Shaping a nanobody against a Sphingobium DUF4440 protein

How does a binder cover greasy side chains without stranding the polar groups beside them? That is the problem posed by this site on a DUF4440 domain-containing protein from Sphingobium, where leucine, valine and methionine lie among arginines, glutamates and exposed backbone. Burying nonpolar surface is generally favorable, but a polar group stripped of water needs a new partner.

The target sequence is: MMQDLETMLEQRGGERRAALIAQDRHALEDLLADDLIHVHASGAVQNKGEFLTYALEVMRFVDIAQHEAAVRPAGDNGAIVSGAVTTSLMRRATGEQLTSRTFATQVWRRESGGLWRQVAYHATRLP

The starting nanobody is: QVQLVESGGGLVQPGRSLRLSCAASGYTVSNHENAWYRQAPGKQRELVASIDPDEWTYYADSVKGRFTISRDNGKNTVYLQMNSLKPEDTAVYYCNVNVGGYWGQGTQVTVSS

Here is the predicted structure of the unmutated complex.
């Protein structure tokens, strides 16, 4: 269970990154909890609907690199994933390309039916 | 319900400055992309400036170095500081949230001698 948890969350994290890049709303809706709190490096706080609008209508995720993620259980139904993330973005309105370097802490929760969903994402800016 | 109210427009001489304000209600300005667009008579509406939740800004080439977008989260208000105004800046300026989402009613800026 606990060792399988690390493998599962590494896979779910990869699925989230791929879904963002692919702009796959259905996959994102299954990966993200309905009570998601997403905190940007600026301190801006988005709920699930606001984050989906950001990810699917405002920005285009071009690439996302997760660096040396640590996975830690938080009880039977919770897990914390932390590590540096490099994100390549394009602003949809203009085509402007942007790069973000952050340290991110993610909280994942096992929900009914056994599916793990992200309930929190919290980023701080790295140089 | 979301409401955006622009103010600060007017008639000014070339070289002068204006500050436009967009007072928002029904959402938190820092959680969304906020933008200023403008539309001159007979032209299509164009993006002038934007600021996103990560505080990255964009400026159209025609205004870069002269205009500054900002926001005051305590007042839930987005601003456009317009310096060194030119006749070609004459337009109705619109505040917008979440590109193509909600729009204000617009404020007229006229730059003429």
């Amino acid at each position: 269970m606990m060792q399988d948890l690390e493998t599962m969350l590494e896979q779910r994290g990869g699925e989230r990154r791929a879904a963002l890049i692919a702009q796959d709303r259905h996959a994102l809706e299954d990966l993200l909890a309905d009570d998601l709190i997403h905190v940007h490096a600026s301190g801006a706080v988005q709920n699930k609907g606001e984050f989906l609008t950001y990810a699917l209508e405002v920005m285009r995720f071009v690439d996302i690199a997760q660096h040396e993620a640590a996975v830690r259980p938080a009880g039977d139904n919770g897990a914390i994933v932390s590590g540096a993330v490099t994100t390549s973005l394009m602003r949809r309105a203009t085509g402007e390309q942007l790069t973000s370097r952050t340290f991110a802490t993610q909280v994942w929760r096992r929900e009914s039916g056994g599916l793990w969903r992200q309930v929190a994402y919290h980023a701080t800016r790295l140089p | 319900q979301v409401q955006l109210v622009e103010s600060g427009g007017g008639l000014v001489q070339p070289g002068r400055s204006l500050r436009l304000s967009c007072a928002a209600s029904g959402y938190t300005v820092s959680n969304h992309e906020n933008a200023w667009y403008r539309q001159a008579p007979g032209k299509q509406r164009e993006l002038v400036a934007s600021i996103d939740p990560d505080e990255w800004t964009y400026y159209a080439d025609s205004v870069k170095g002269r205009f500054t977008i900002s926001r005051d989260n305590g007042k839930n208000t987005v601003y456009l500081q317009m310096n060194s105004l030119k006749p070609e800046d004459t337009a109705v300026y619109y505040c917008n949230v979440n590109v193509g989402g909600y729009w204000g009613q617009g404020t007229q800026v006229t730059v003429s001698s």

Residues are numbered sequentially along each chain, not by an antibody scheme, and CDR1 to CDR3 are the nanobody's binding loops. Structures and outcomes alike are computed, not measured, with each effect judged by comparing predicted interfaces. Every mutant is made from, and compared with, the best design so far, called the parent.

Mutant 1. The swap p.Asp54Gly removes a CDR2 side chain that rests against target His40. Asp54 also hydrogen bonds to the target's His40, Tyr54 and Ala41 backbone. The mutant is predicted to bind worse. It has no reliable modelled pose, so new contacts are unknown, but losing the carboxylate probably leaves this polar patch without a partner.

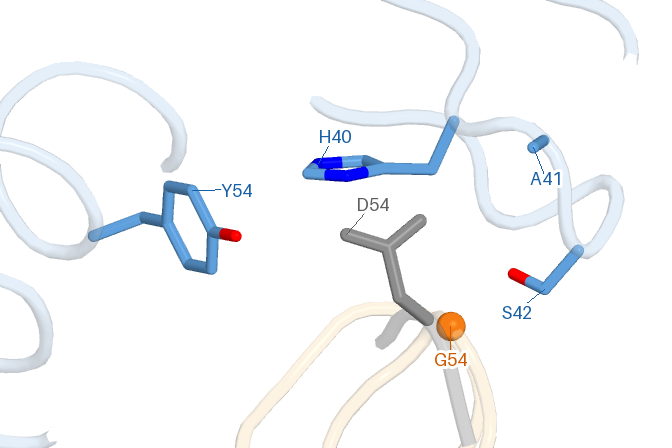
The p.Asp54Gly mutant is laid onto the parent's pose, with the old side chain gray, the new residue orange, and target His40, Ala41, Ser42 and Tyr54 blue. Each close-up shows one of several predicted models, with close polar atoms joined by dashes; the description keeps to bonds found in a majority of the models.

Mutant 2. In CDR2, Trp56 lies across target Leu89, Leu98, Thr99 and Ser100, and p.Trp56Gln exchanges its rings for an amide. Predicted binding is worse. The mutant cannot be placed with confidence, though glutamine would plausibly cover the leucines less well than a broad indole does.

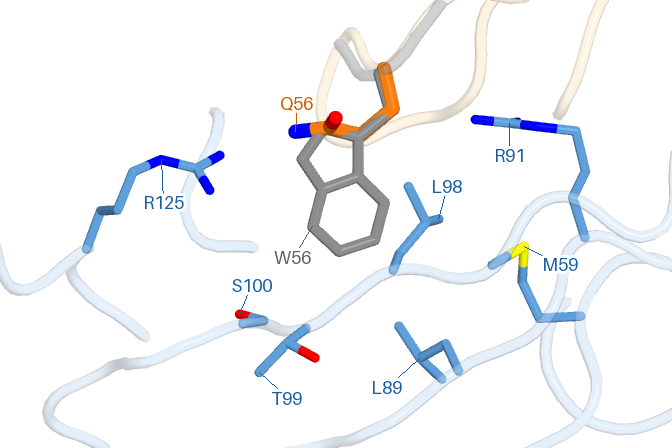
The swap p.Trp56Gln is shown with target Leu89, Leu98, Thr99 and Ser100.

Mutant 3. With p.Asn98Gly, CDR3 gives up a side chain that only grazes target Thr53. This mutant is predicted to bind worse, and its pose is uncertain. So faint a contact does not explain the result; the asparagine may help shape its loop.

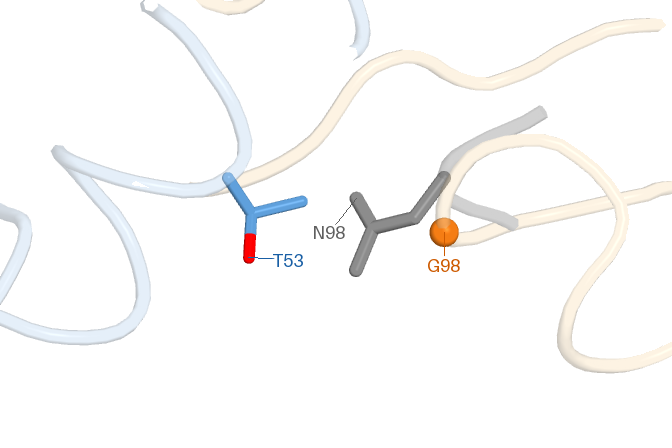
Target Thr53 appears beside p.Asn98Gly.

Mutant 4. The CDR1 swap p.Asn31Thr alters a residue that hydrogen bonds to the backbone of target Val45 and, through its own backbone, to target Gln46. Binding is expected to be worse than the parent's. No dependable pose emerges, but threonine, which branches close to the main chain, may be unable to reach where the amide does.

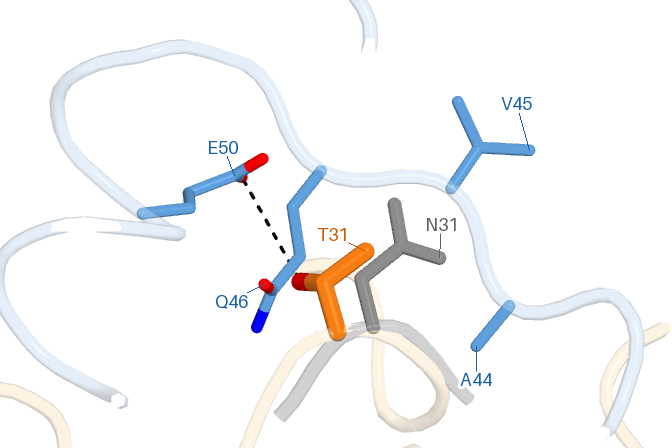
The swap p.Asn31Thr is seen with target Ala44, Val45, Gln46 and Glu50.

Mutant 5. Glu55 in CDR2 leans on target Ser42, and p.Glu55Ile makes it branched and nonpolar. The prediction is for worse binding. The geometry is unresolved, so it is only an inference that isoleucine suits these polar surroundings less well than an acid.

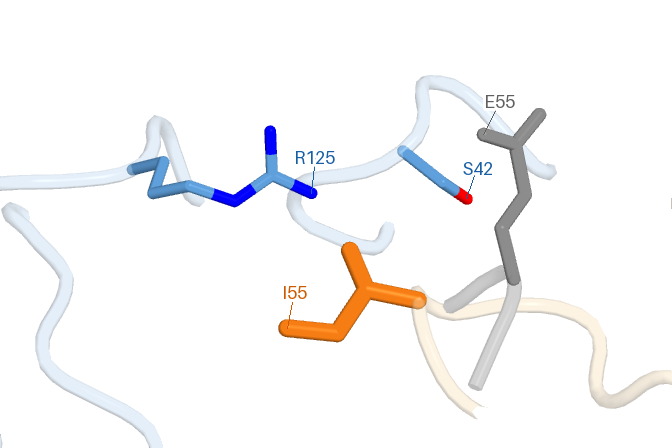
Target Ser42 and Arg125 are drawn with p.Glu55Ile.

Mutant 6. The swap p.Trp56Ser puts a small hydroxyl side chain where tryptophan covers the target strands around Leu89 and Leu98. The mutant is predicted to bind worse, with no trustworthy pose. Like glutamine, serine probably supplies too little nonpolar surface.

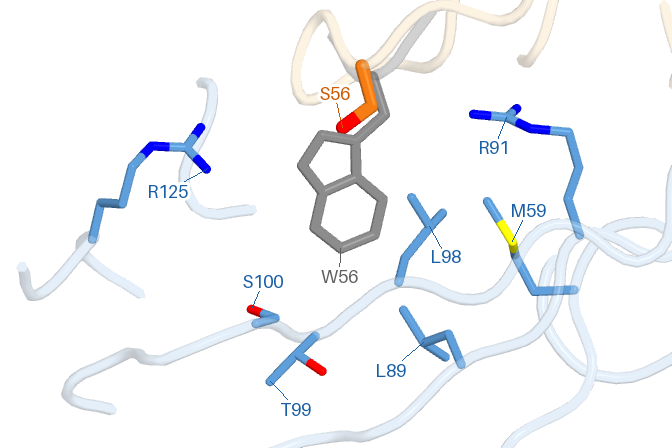
Laid onto the parent's pose, p.Trp56Ser is shown with target Leu89, Leu98, Thr99 and Ser100.

Mutant 7. In p.Asp54Phe, an aromatic ring replaces the acid that hydrogen bonds to target His40, Tyr54 and Ala41. Computed binding comes out worse, and the new contacts cannot be assigned. Glycine and phenylalanine differ greatly in size, which suggests that the missing carboxylate is their shared problem.

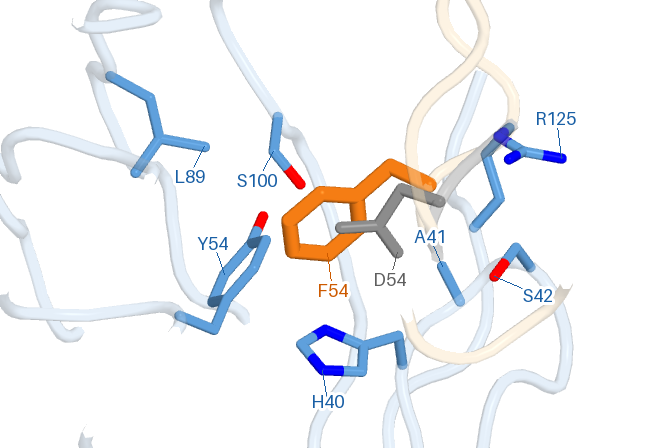
The swap p.Asp54Phe appears among target His40, Ala41, Ser42, Tyr54 and Arg125.

Mutant 8. The swap p.Trp56Asp brings a negative charge to the position that contacts target Leu89, Leu98, Thr99 and Ser100. Worse binding is predicted, and the complex has no well-defined arrangement. An amide, a hydroxyl and an acid all fall short here, pointing to loss of the indole as the likely common cause.

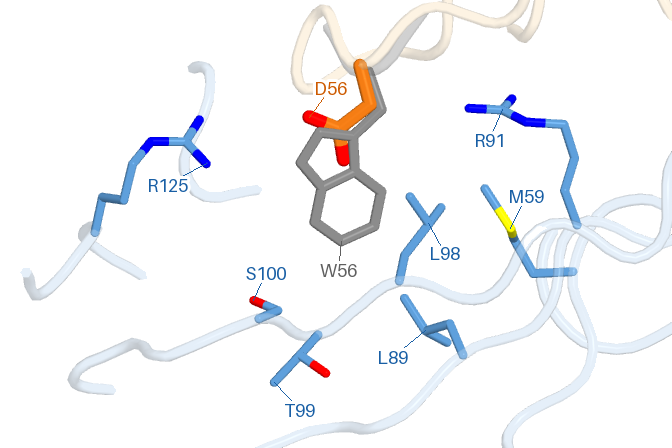
The p.Trp56Asp mutant is overlaid on the parent's pose near target Leu89, Leu98, Thr99 and Ser100.

Mutant 9. Asp52 of CDR2 sits against target Met59, and p.Asp52Glu lengthens it by a methylene while keeping its charge. The mutant is predicted to bind worse. Without a reliable pose the cause stays open, but the longer chain may crowd the interface or disturb the CDR2 turn.

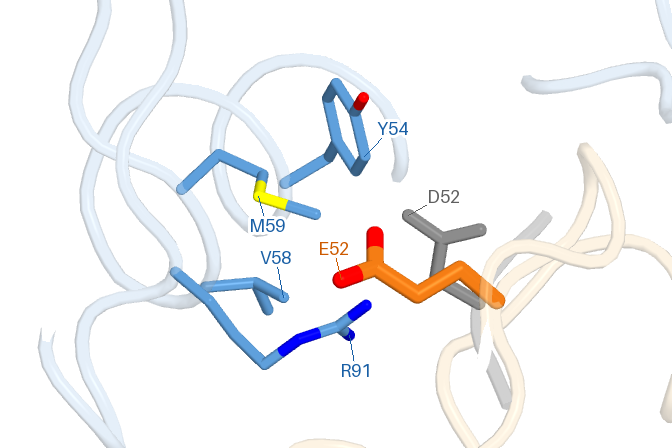
Placed on the parent's pose, p.Asp52Glu is shown with target Tyr54, Val58, Met59 and Arg91.

Mutant 10. The swap p.Asn98Gln extends the CDR3 amide that brushes target Thr53. Modelled binding is worse, and the nanobody's placement is doubtful. Contacts again offer little explanation, although the results for glycine and glutamine would both fit a loop that depends on asparagine's particular geometry.

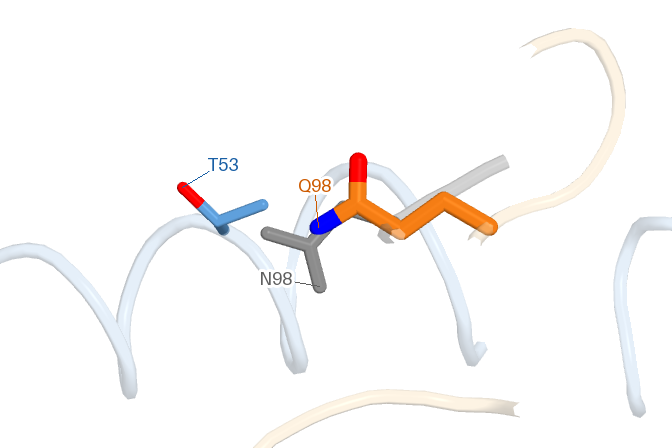
The swap p.Asn98Gln is drawn next to target Thr53.

Mutant 11. With p.Asp54Glu, a methylene is added to the acid that bonds to the target's His40, Tyr54 and Ala41 backbone. This mutant is predicted to bind better and becomes the parent. Glu54 keeps the His40 and Ala41 contacts, gives up the bond to Tyr54 and forms a salt bridge with target Arg125. Elsewhere, binder Asn31 gains a hydrogen bond to target Glu50. The extra reach probably lets the carboxylate, which glycine and phenylalanine lack, serve histidine and arginine together.

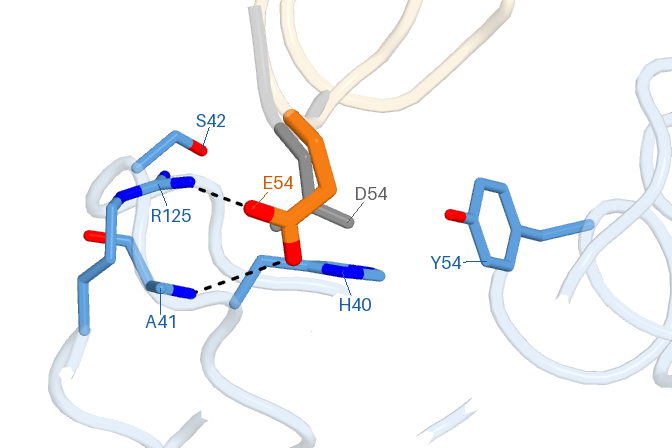
Target His40, Ala41, Ser42, Tyr54 and Arg125 are shown around p.Asp54Glu.

Mutant 12. Ser50 in CDR2 makes only glancing contact with target Arg91, and p.Ser50Ile gives it a larger, nonpolar side chain. Predicted binding is far better, so the swap joins Glu54 in the parent. Ile50 presses against Arg91, and binder Asp52 gains a salt bridge to that arginine, while binder Glu54 loses its bond to the target's Ala41 backbone. Arginine has a hydrocarbon stem beneath its charged tip, and isoleucine may brace it where the binder's acids can engage it.

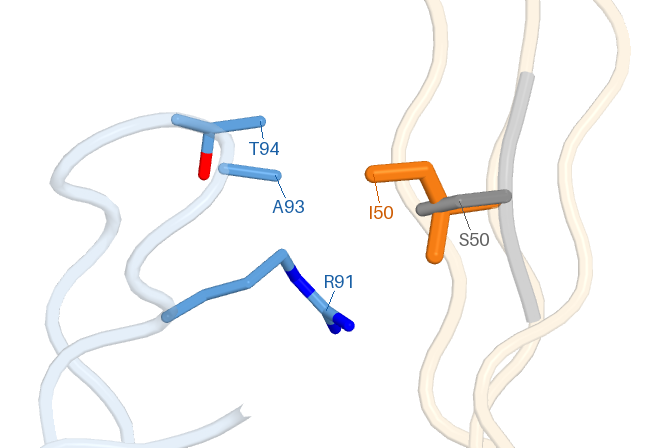
The swap p.Ser50Ile is shown with target Arg91, Ala93 and Thr94.

Mutant 13. The swap p.Glu33Asp shortens a CDR1 acid that touches target Val58 and forms a salt bridge with target Arg91. The mutant is predicted to bind far worse and is set aside. Asp33 still meets Val58, but the salt bridge is gone, as is a contact between binder Trp56 and target Met59. The charge is unchanged, so the likely fault is that it no longer reaches the arginine.

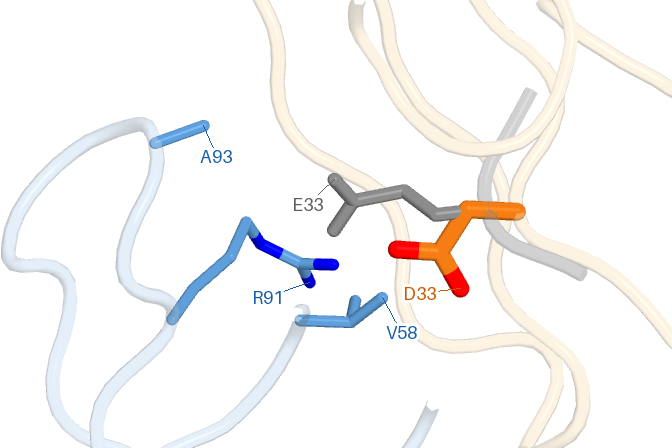
Target Val58, Arg91 and Ala93 accompany p.Glu33Asp.

Mutant 14. In CDR3, Val99 rests on target Thr53, and p.Val99Arg substitutes a long, positive side chain. Better binding is predicted, making this mutant the new parent. Arg99 hydrogen bonds to the backbone of target Glu57 and lies against target Arg92 and Ala93. No salt bridge appears, so the benefit seems to come from reach and hydrogen bonding.

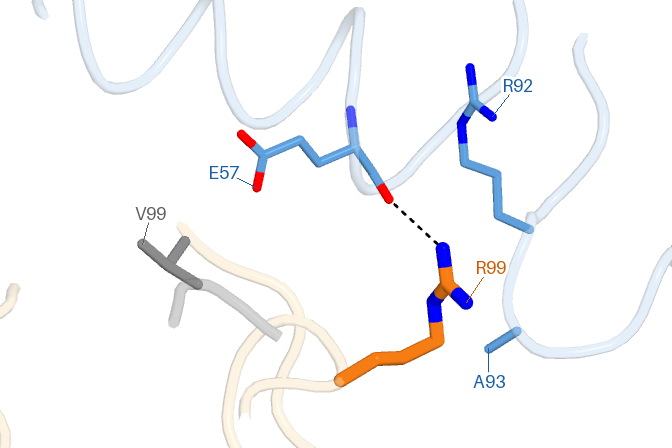
For p.Val99Arg, the old binder is laid onto the new pose beside target Glu57, Arg92 and Ala93.

Mutant 15. The swap p.Ser30Arg enlarges a CDR1 residue that just skims target Ala44. Predicted binding is about the same, and the parent keeps its serine. Arg30 contacts Ala44 and hydrogen bonds to both the side chain and backbone of target Ser42. Binder Asn98 settles against target Thr53, while binder Glu55 loses its contact with Ser42. That loss, with the cost of ordering a flexible arginine, may cancel the gains.

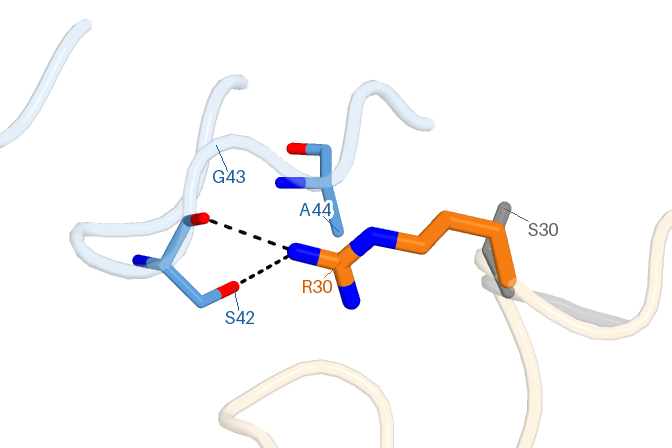
The swap p.Ser30Arg is seen with target Ser42, Gly43 and Ala44.

Mutant 16. Binder Ile50 lies against target Arg91, and p.Ile50Val trims it by one carbon. The mutant is predicted to bind worse, so isoleucine stays. Val50 still touches Arg91, and contacts alone do not explain the difference. Since serine also trails isoleucine, fuller nonpolar coverage of the arginine probably matters.

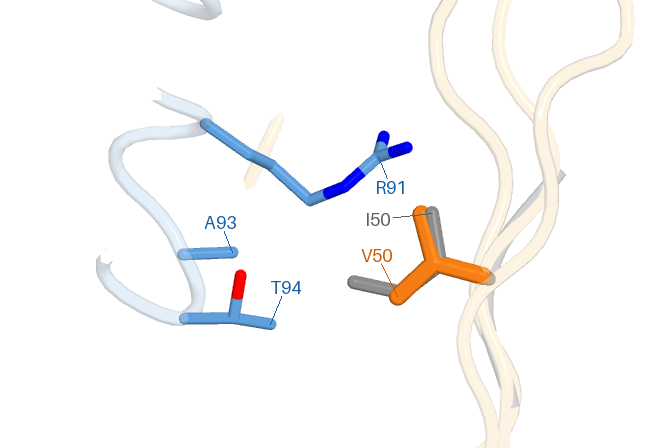
Target Arg91, Ala93 and Thr94 are drawn with p.Ile50Val.

The best design overall is mutant 14, which carries p.Ser50Ile + p.Asp54Glu + p.Val99Arg. It is predicted to bind far better than the starting nanobody, and its interface is modelled with confidence.

Its sequence is: QVQLVESGGGLVQPGRSLRLSCAASGYTVSNHENAWYRQAPGKQRELVAIIDPEEWTYYADSVKGRFTISRDNGKNTVYLQMNSLKPEDTAVYYCNVNRGGYWGQGTQVTVSS

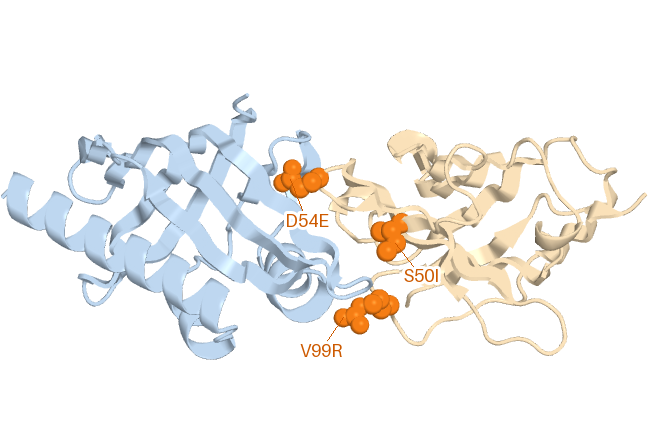
The whole final complex shows the target in pale blue and the binder in pale orange, with the side chains from p.Ser50Ile + p.Asp54Glu + p.Val99Arg as orange spheres.

The predictions favor a binder that meets both halves of target Arg91's character, with Ile50 supplying nonpolar contact and Glu33 and Asp52 pairing with its charge. The length of each acid matters: glutamate is preferred at binder position 33, aspartate at 52, and glutamate at 54, where it spans target His40 and Arg125. Around this core, they favor the broad aromatic Trp56 over target Leu89 and Leu98, the Asn31 amide beside target Val45 and Glu50, and a long hydrogen bond donor, Arg99, reaching the backbone of target Glu57. Binder Glu55 and Asn98 are also best kept, though the reasons are less clear.

The changes to avoid, on these predictions, are smaller polar residues at binder position 56, removal of the acid at 54 or 55, and side chains smaller than isoleucine at 50. A conservative swap should not be assumed harmless, and extra hydrogen bonds, as at position 30, need not improve predicted binding.